The binder covers a stretch of beta sheet on Immunity protein 53, where charged side chains sit among tyrosines and isoleucines, along with the loops at its edges. Every structure and binding effect described here comes from computation, and none is a laboratory measurement.

The target sequence: MRSIVDWLQDWTKTQIDGDWEHEQGISIGMLDNPGWILRADISNYGDFLKASEPLGRDNDEDWIDFEIRIIAKTYVYIEIFGDINKLNQILHSFKAIIEELEEIEKRGIGILSSQRIKEIIDSVSQSLKKKS

The starting design, a 90-residue minibinder: SEEDIKIPVEELEEDVEEAIEDLRGEVTGELSEEQIRELRRLYEEFMREINEVMKGPILTLKEFKEGQYLIAKFYIRALDVIRGYKYGLR

Folding the sequences together gives this model.
Amino acid sequence: MRSIVDWLQDWTKTQIDGDWEHEQGISIGMLDNPGWILRADISNYGDFLKASEPLGRDNDEDWIDFEIRIIAKTYVYIEIFGDINKLNQILHSFKAIIEELEEIEKRGIGILSSQRIKEIIDSVSQSLKKKS
Amino acid sequence: SEEDIKIPVEELEEDVEEAIEDLRGEVTGELSEEQIRELRRLYEEFMREINEVMKGPILTLKEFKEGQYLIAKFYIRALDVIRGYKYGLR
């Protein structure tokens, strides 16, 4: 089993096309709260996504959320963000979301809903807790 | 062919307006003087760039796609200033 970082590198290589990596590509950064944010240009999966807003949080010390942004009808970005303890969950959630998008793409039909993305994030959280 | 596609400039103008309105909605509190100054600089650069694309009433497909890219670039940079997200910067 390869590490999450190895998977991310492999996935990134599949996205490099001469433009993607010079525009927004993928980034990981800090939030003022504090926390982490992953942002990725996932425009290649755009046919299977709809714009969504963050679901919100009740607890500033234990939270993770996401947002799908469609800009100029063409550019689609996913943001996954959480508190300072959520980096590993963010990365694994991104992997699981991409894998589900790739399955939808193979079938040629479907939309990855906000509710399903939330279910993926929650499932990743449970999986990571069992391993600890 | 792709070269024959003609797009009214109003379609790109609508995308600009939507992006700016979306950014306005992201402002939930008072912006600092530094944030306001940086947003103005980004906006002025964006306006110069987008106006070069929107010189006439009709756009080619290439011009329209260039305009969409400029909008996305401006939006993401402005969003980061609004949220104060500086990757490794102050």
């Amino acid at each position: 089993m390869r590490s999450i970082v190895d998977w991310l590198q492999d996935w990134t290589k599949t996205q490099i096309d001469g433009d993607w990596e010079h525009e927004q590509g993928i980034s990981i950064g800090m939030l003022d709260n504090p926390g982490w944010i992953l942002r990725a240009d996932i425009s290649n999966y755009g046919d299977f996504l709809k714009a969504s807003e963050p679901l919100g949080r009740d607890n500033d010390e234990d939270w993770i959320d996401f947002e799908i942004r469609i800009i100029a009808k063409t550019y689609v970005y996913i943001e996954i963000f959480g508190d300072i303890n959520k980096l590993n969950q963010i990365l694994h959630s991104f992997k699981a979301i991409i894998e589900e998008l790739e399955e939808i793409e193979k079938r040629g039909i479907g939309i990855l809903s906000s509710q399903r993305i939330k279910e993926i994030i929650d499932s990743v959280s449970q999986s990571l807790k069992k391993k600890s | 062919s792709e070269e024959d596609i003609k797009i009214p400039v109003e379609e790109l103008e609508e995308d600009v307006e939507e992006a700016i309105e979306d950014l306005r909605g992201e402002v939930t509190g008072e912006l600092s003087e530094e944030q306001i100054r940086e947003l103005r600089r980004l906006y002025e650069e964006f306006m110069r760039e987008i106006n070069e694309v929107m010189k006439g009433p009709i756009l080619t497909l290439k011009e329209f796609k260039e305009g969409q890219y400029l909008i996305a670039k401006f939006y993401i940079r402005a969003l980061d200033v609004i949220r104060g997200y500086k990757y490794g910067l102050r």

The binder initially meets this surface mainly through helices 1 and 3. Each mutant is built from the best design so far and compared with it, and only improvements carry forward.

Q: What is the verdict on I76A: tighter, looser or the same binding?

A: Looser, by prediction. Binder Ile76, on helix 3, rests against the target's Gln24, Arg39 and Tyr77. Alanine probably leaves that space underfilled, though the mutant cannot be placed reliably enough to tell.

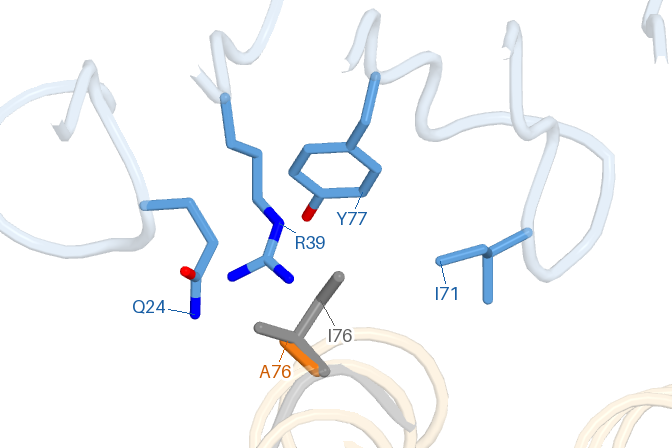
I76A overlaid on the earlier pose, with the old side chain gray, the new one orange, and target Gln24, Arg39, Ile71 and Tyr77 blue. These views use one predicted model apiece and draw its polar contacts as dashes; the text counts only contacts that most of the models share.

Q: Is the D22K mutant likely to gain or lose affinity?

A: Neither; predicted affinity holds. On helix 1, binder Asp22 forms a salt bridge with target Arg69. Lysine instead hydrogen-bonds to the backbone of target Ile70, perhaps an even trade. The binder keeps Asp22.

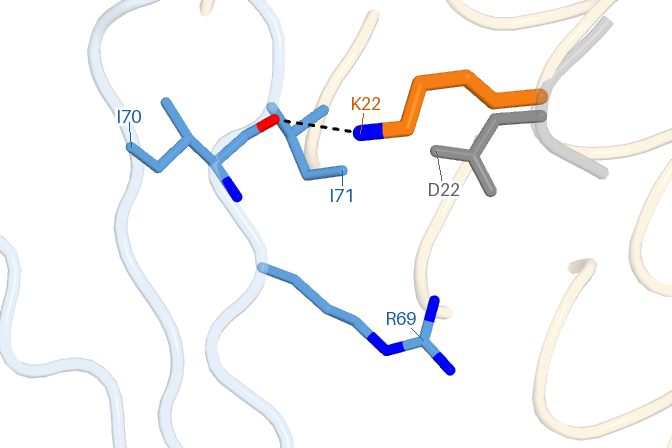
D22K beside target Arg69, Ile70 and Ile71.

Q: Would you expect Y69I to destabilise the complex?

A: Yes, the complex is predicted to be less stable. Binder Tyr69, on helix 3, lies against target Glu23 and Tyr75. Isoleucine only grazes them, suggesting that this position needs reach.

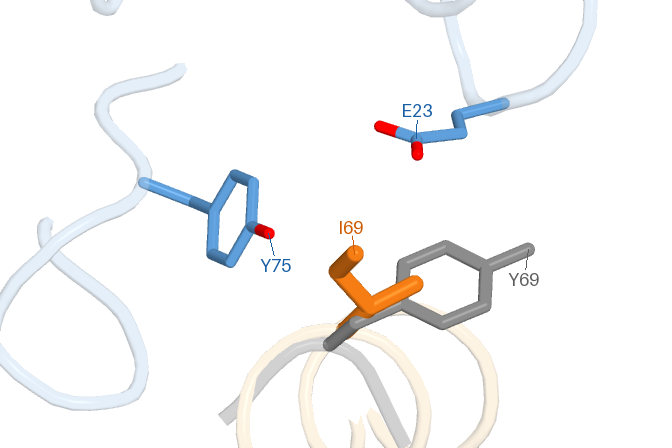
Y69I with target Glu23 and Tyr75.

Q: Does the G88R mutant bind worse than the best design so far?

A: No, it is predicted to bind better, and G88R is kept. Gly88, in the binder's tail loop, has no lasting partner. Arginine hydrogen-bonds to the backbone of target Asp32 and Asn33 and leans on the latter. Binder Tyr87 and Leu89 also gain backbone hydrogen bonds there, so the arginine may anchor the whole tail.

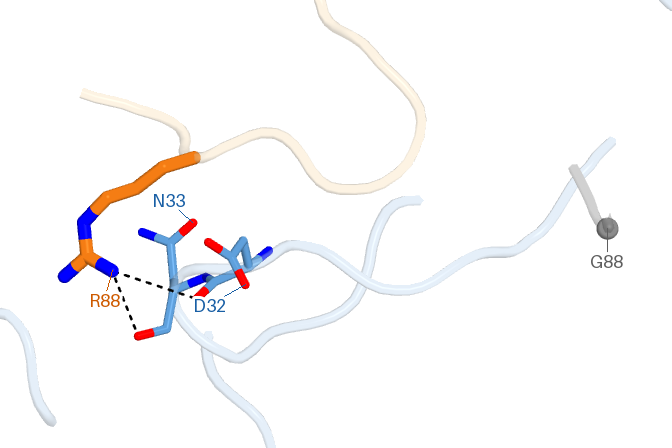
G88R near target Asp32 and Asn33, with the old binder overlaid on the new pose.

Q: Are D15H and R88T together worth making?

A: Probably not; binding is predicted to fall. Histidine on helix 1 touches target Ala72 and Lys73 but lacks aspartate's salt bridge to that lysine. Threonine gives up the tail arginine's hold on target Asp32 and Asn33. Either mutation could be responsible.

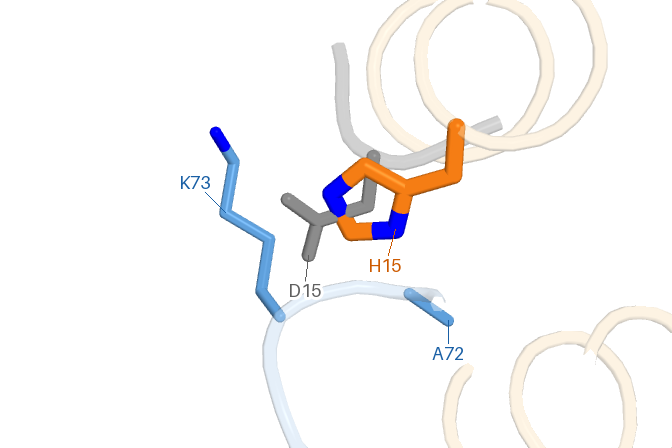
D15H next to target Ala72 and Lys73.

Q: Tighter, looser or the same with Q68H?

A: Much looser, the prediction says. Binder Gln68, on helix 3, nestles against target Ala72 and hydrogen-bonds to its backbone and to target Thr74. Histidine retains only the Ala72 contacts, and helix 1 loses salt bridges to target Lys73 and Arg69. The rigid ring may disturb how both helices sit.

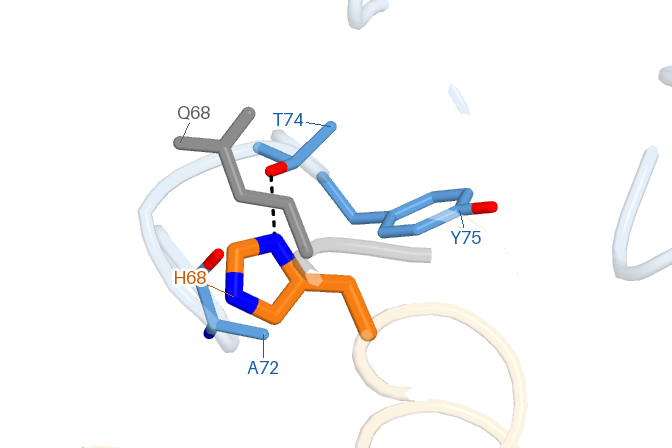
Q68H among target Ala72, Thr74 and Tyr75.

Q: Should a mutant combining Y69R and K73R gain or lose affinity?

A: A gain is expected, and both mutations carry forward. The binder's new Arg69 still touches target Tyr75 and now forms a salt bridge with target Glu23. One turn along helix 3, binder Arg73 pairs with that same glutamate, where lysine made no consistent contact. Charge pairing plausibly helps, though neither mutation can take sole credit.

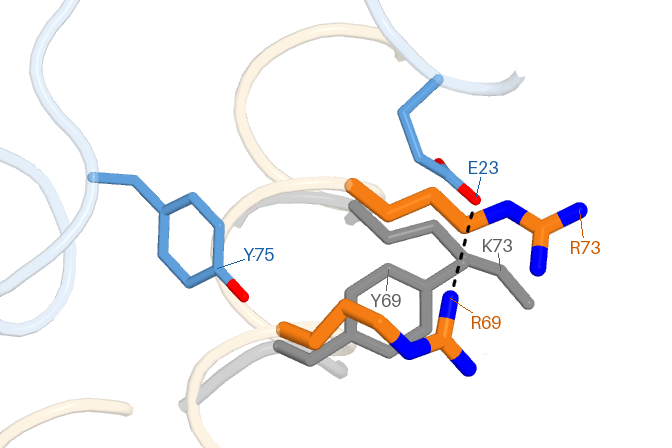
Y69R and K73R with target Glu23 and Tyr75.

Q: Is I76N likely to destabilise the complex?

A: Yes, a large loss of stability is predicted. Asparagine preserves isoleucine's contacts with target Gln24 and Tyr77, even adding a hydrogen bond to the tyrosine. That bond may not repay the cost of burying a polar group. Farther away, binder Asp22 lets go of target Arg69, and binder Arg88 of target Asn33.

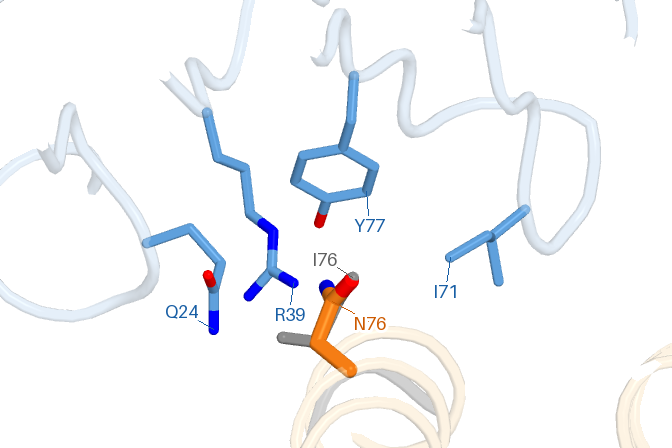
I76N amid target Gln24, Arg39, Ile71 and Tyr77.

Q: Is binding worse after R69E than in the best design so far?

A: Yes, computed binding is weaker. Glutamate still reaches target Tyr75, but it replaces the salt bridge to target Glu23 with neighbouring negative charges, which presumably repel.

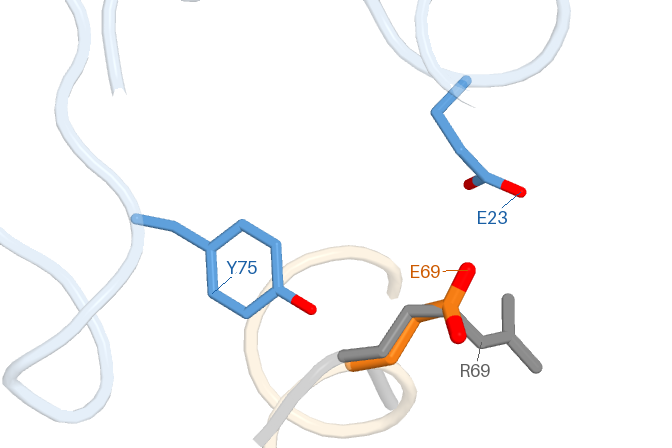
R69E beside target Glu23 and Tyr75.

Q: How about E26R: is it worth it?

A: Probably not, as a drop in binding is expected. Binder Glu26, on helix 1, pairs with target Arg69 while sitting near target Glu67. Arginine bridges to target Glu53 and Glu67 but brings positive charge close to target Arg69, which loses its bonds to binder Asp22 and Tyr75. That network seems to outweigh the new bridges.

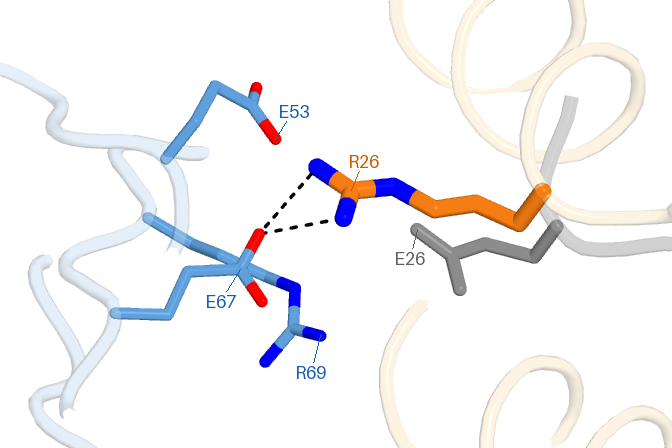
E26R with target Glu53, Glu67 and Arg69.

Q: What is the call on E14Q plus Y87E: tighter, looser or unchanged?

A: Looser, as modelled. Position 14 on helix 1 has no stable target contact before or after. In the tail, glutamate loses tyrosine's packing against target Leu31 and its backbone hydrogen bond with target Asp32, and its neighbours shed contacts too. A loosened tail is the likelier cause, but E14Q cannot be excluded.

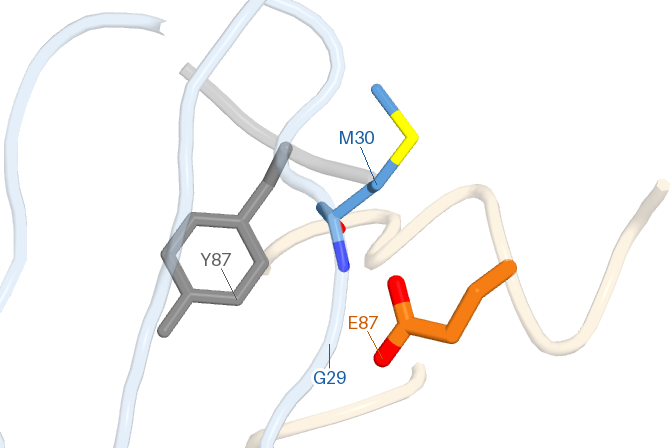
Y87E near target Gly29 and Met30, with the old binder superimposed on the new pose.

Q: Does Y87R stand to gain or lose affinity?

A: It is predicted to lose affinity. Arginine maintains tyrosine's contacts with target Leu31 and Asp32 and adds a salt bridge to target Glu79, but it also approaches target Arg39. Repulsion, or the missing aromatic ring, may cost more than the bridge supplies.

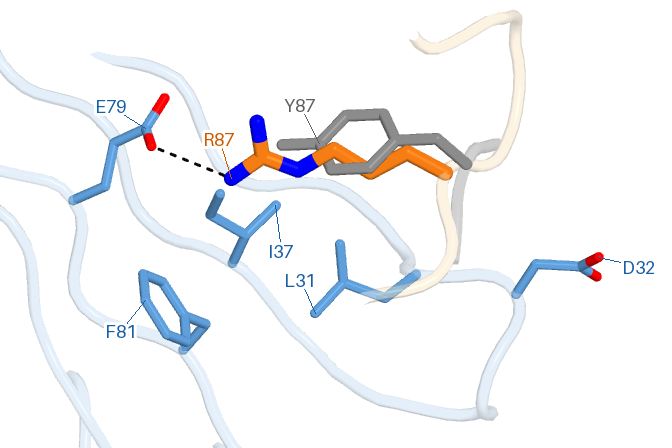
Y87R among target Leu31, Asp32, Ile37, Glu79 and Phe81.

Q: Would R73G make the complex less stable?

A: Yes, that is the prediction. Glycine removes the salt bridge from binder Arg73 to target Glu23 and offers no contact in return. Its flexibility may also weaken helix 3.

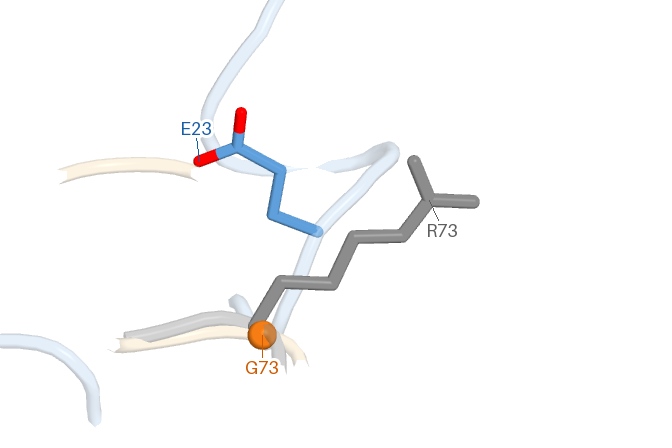
R73G with target Glu23.

Q: Does L79V make a worse binder than the best design so far?

A: Yes, modelled binding declines. Both side chains touch target Arg69 from helix 3, but with valine that arginine loses its bonds to binder Asp22 and Tyr75. The longer leucine may hold it in position.

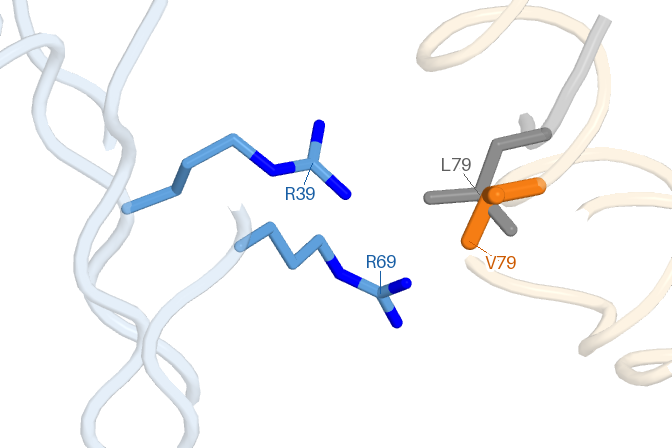
L79V next to target Arg39 and Arg69.

Q: Is it worth pairing I71G with R83L?

A: Probably not; binding is predicted to fall sharply. Both lie on helix 3. Glycine erases isoleucine's contact with target Ala72, while leucine forfeits arginine's salt bridge to target Glu79 and merely brushes target Arg69. Removing a positive charge near target Arg39 and Arg69 apparently fails to compensate, and each mutation's share is unknown.

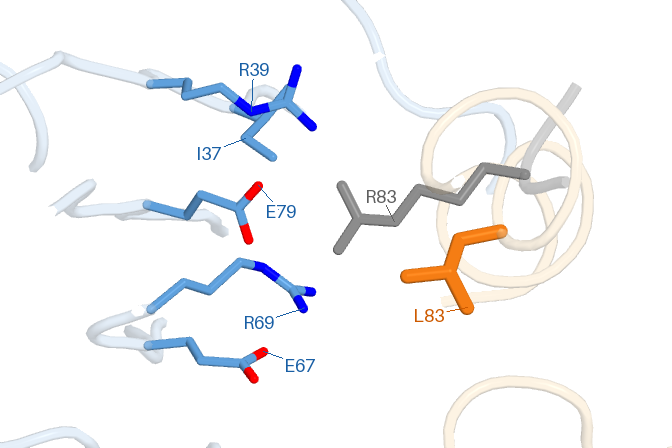
R83L with target Ile37, Arg39, Glu67, Arg69 and Glu79.

Q: Does D15L leave binding tighter, looser or the same?

A: Tighter, by prediction, so it is kept. Leucine trades aspartate's salt bridge with target Lys73 for packing against that lysine, and still touches target Ala72. Nearby, binder Gln68 switches from hydrogen-bonding with target Thr74 to resting against it. Covering this loop's nonpolar atoms may be worth more than the charge pair.

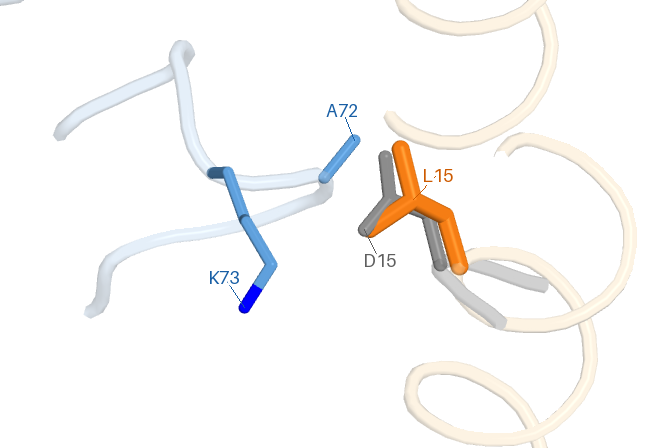
D15L beside target Ala72 and Lys73.

The best design overall carries D15L, Y69R, K73R and G88R, and is predicted to bind far better than the start, with a confidently modelled interface.

Its sequence: SEEDIKIPVEELEELVEEAIEDLRGEVTGELSEEQIRELRRLYEEFMREINEVMKGPILTLKEFKEGQRLIARFYIRALDVIRGYKYRLR

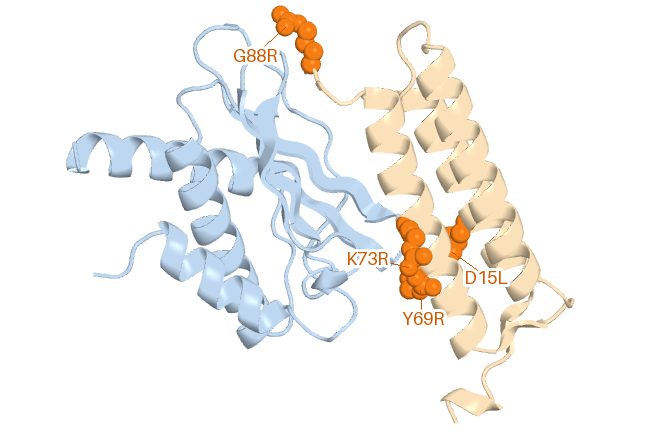
The final complex, with the target pale blue, the binder pale orange and side chains that differ from the start as orange spheres.

So what does this target want? The predictions favor an interface carried by binder helix 3, with hydrophobic Ile76 and Leu79 over the sheet, Gln68 against target Ala72, and arginines at 69 and 73 facing target Glu23. Binder Ile71 and Arg83 look worth preserving, though they are only tested together. On helix 1, the predictions prefer leucine at 15 and glutamate at 26, while 22 tolerates lysine. In the tail, they favor aromatic Tyr87 and an Arg88 that reaches the target's backbone.

They argue against shrinking the packed side chains, making binder position 76 polar, putting histidine at 68, or adding like charges beside target Glu23 or Arg69. A new salt bridge or hydrogen bond does not by itself ensure a predicted gain, especially where it disturbs existing contacts.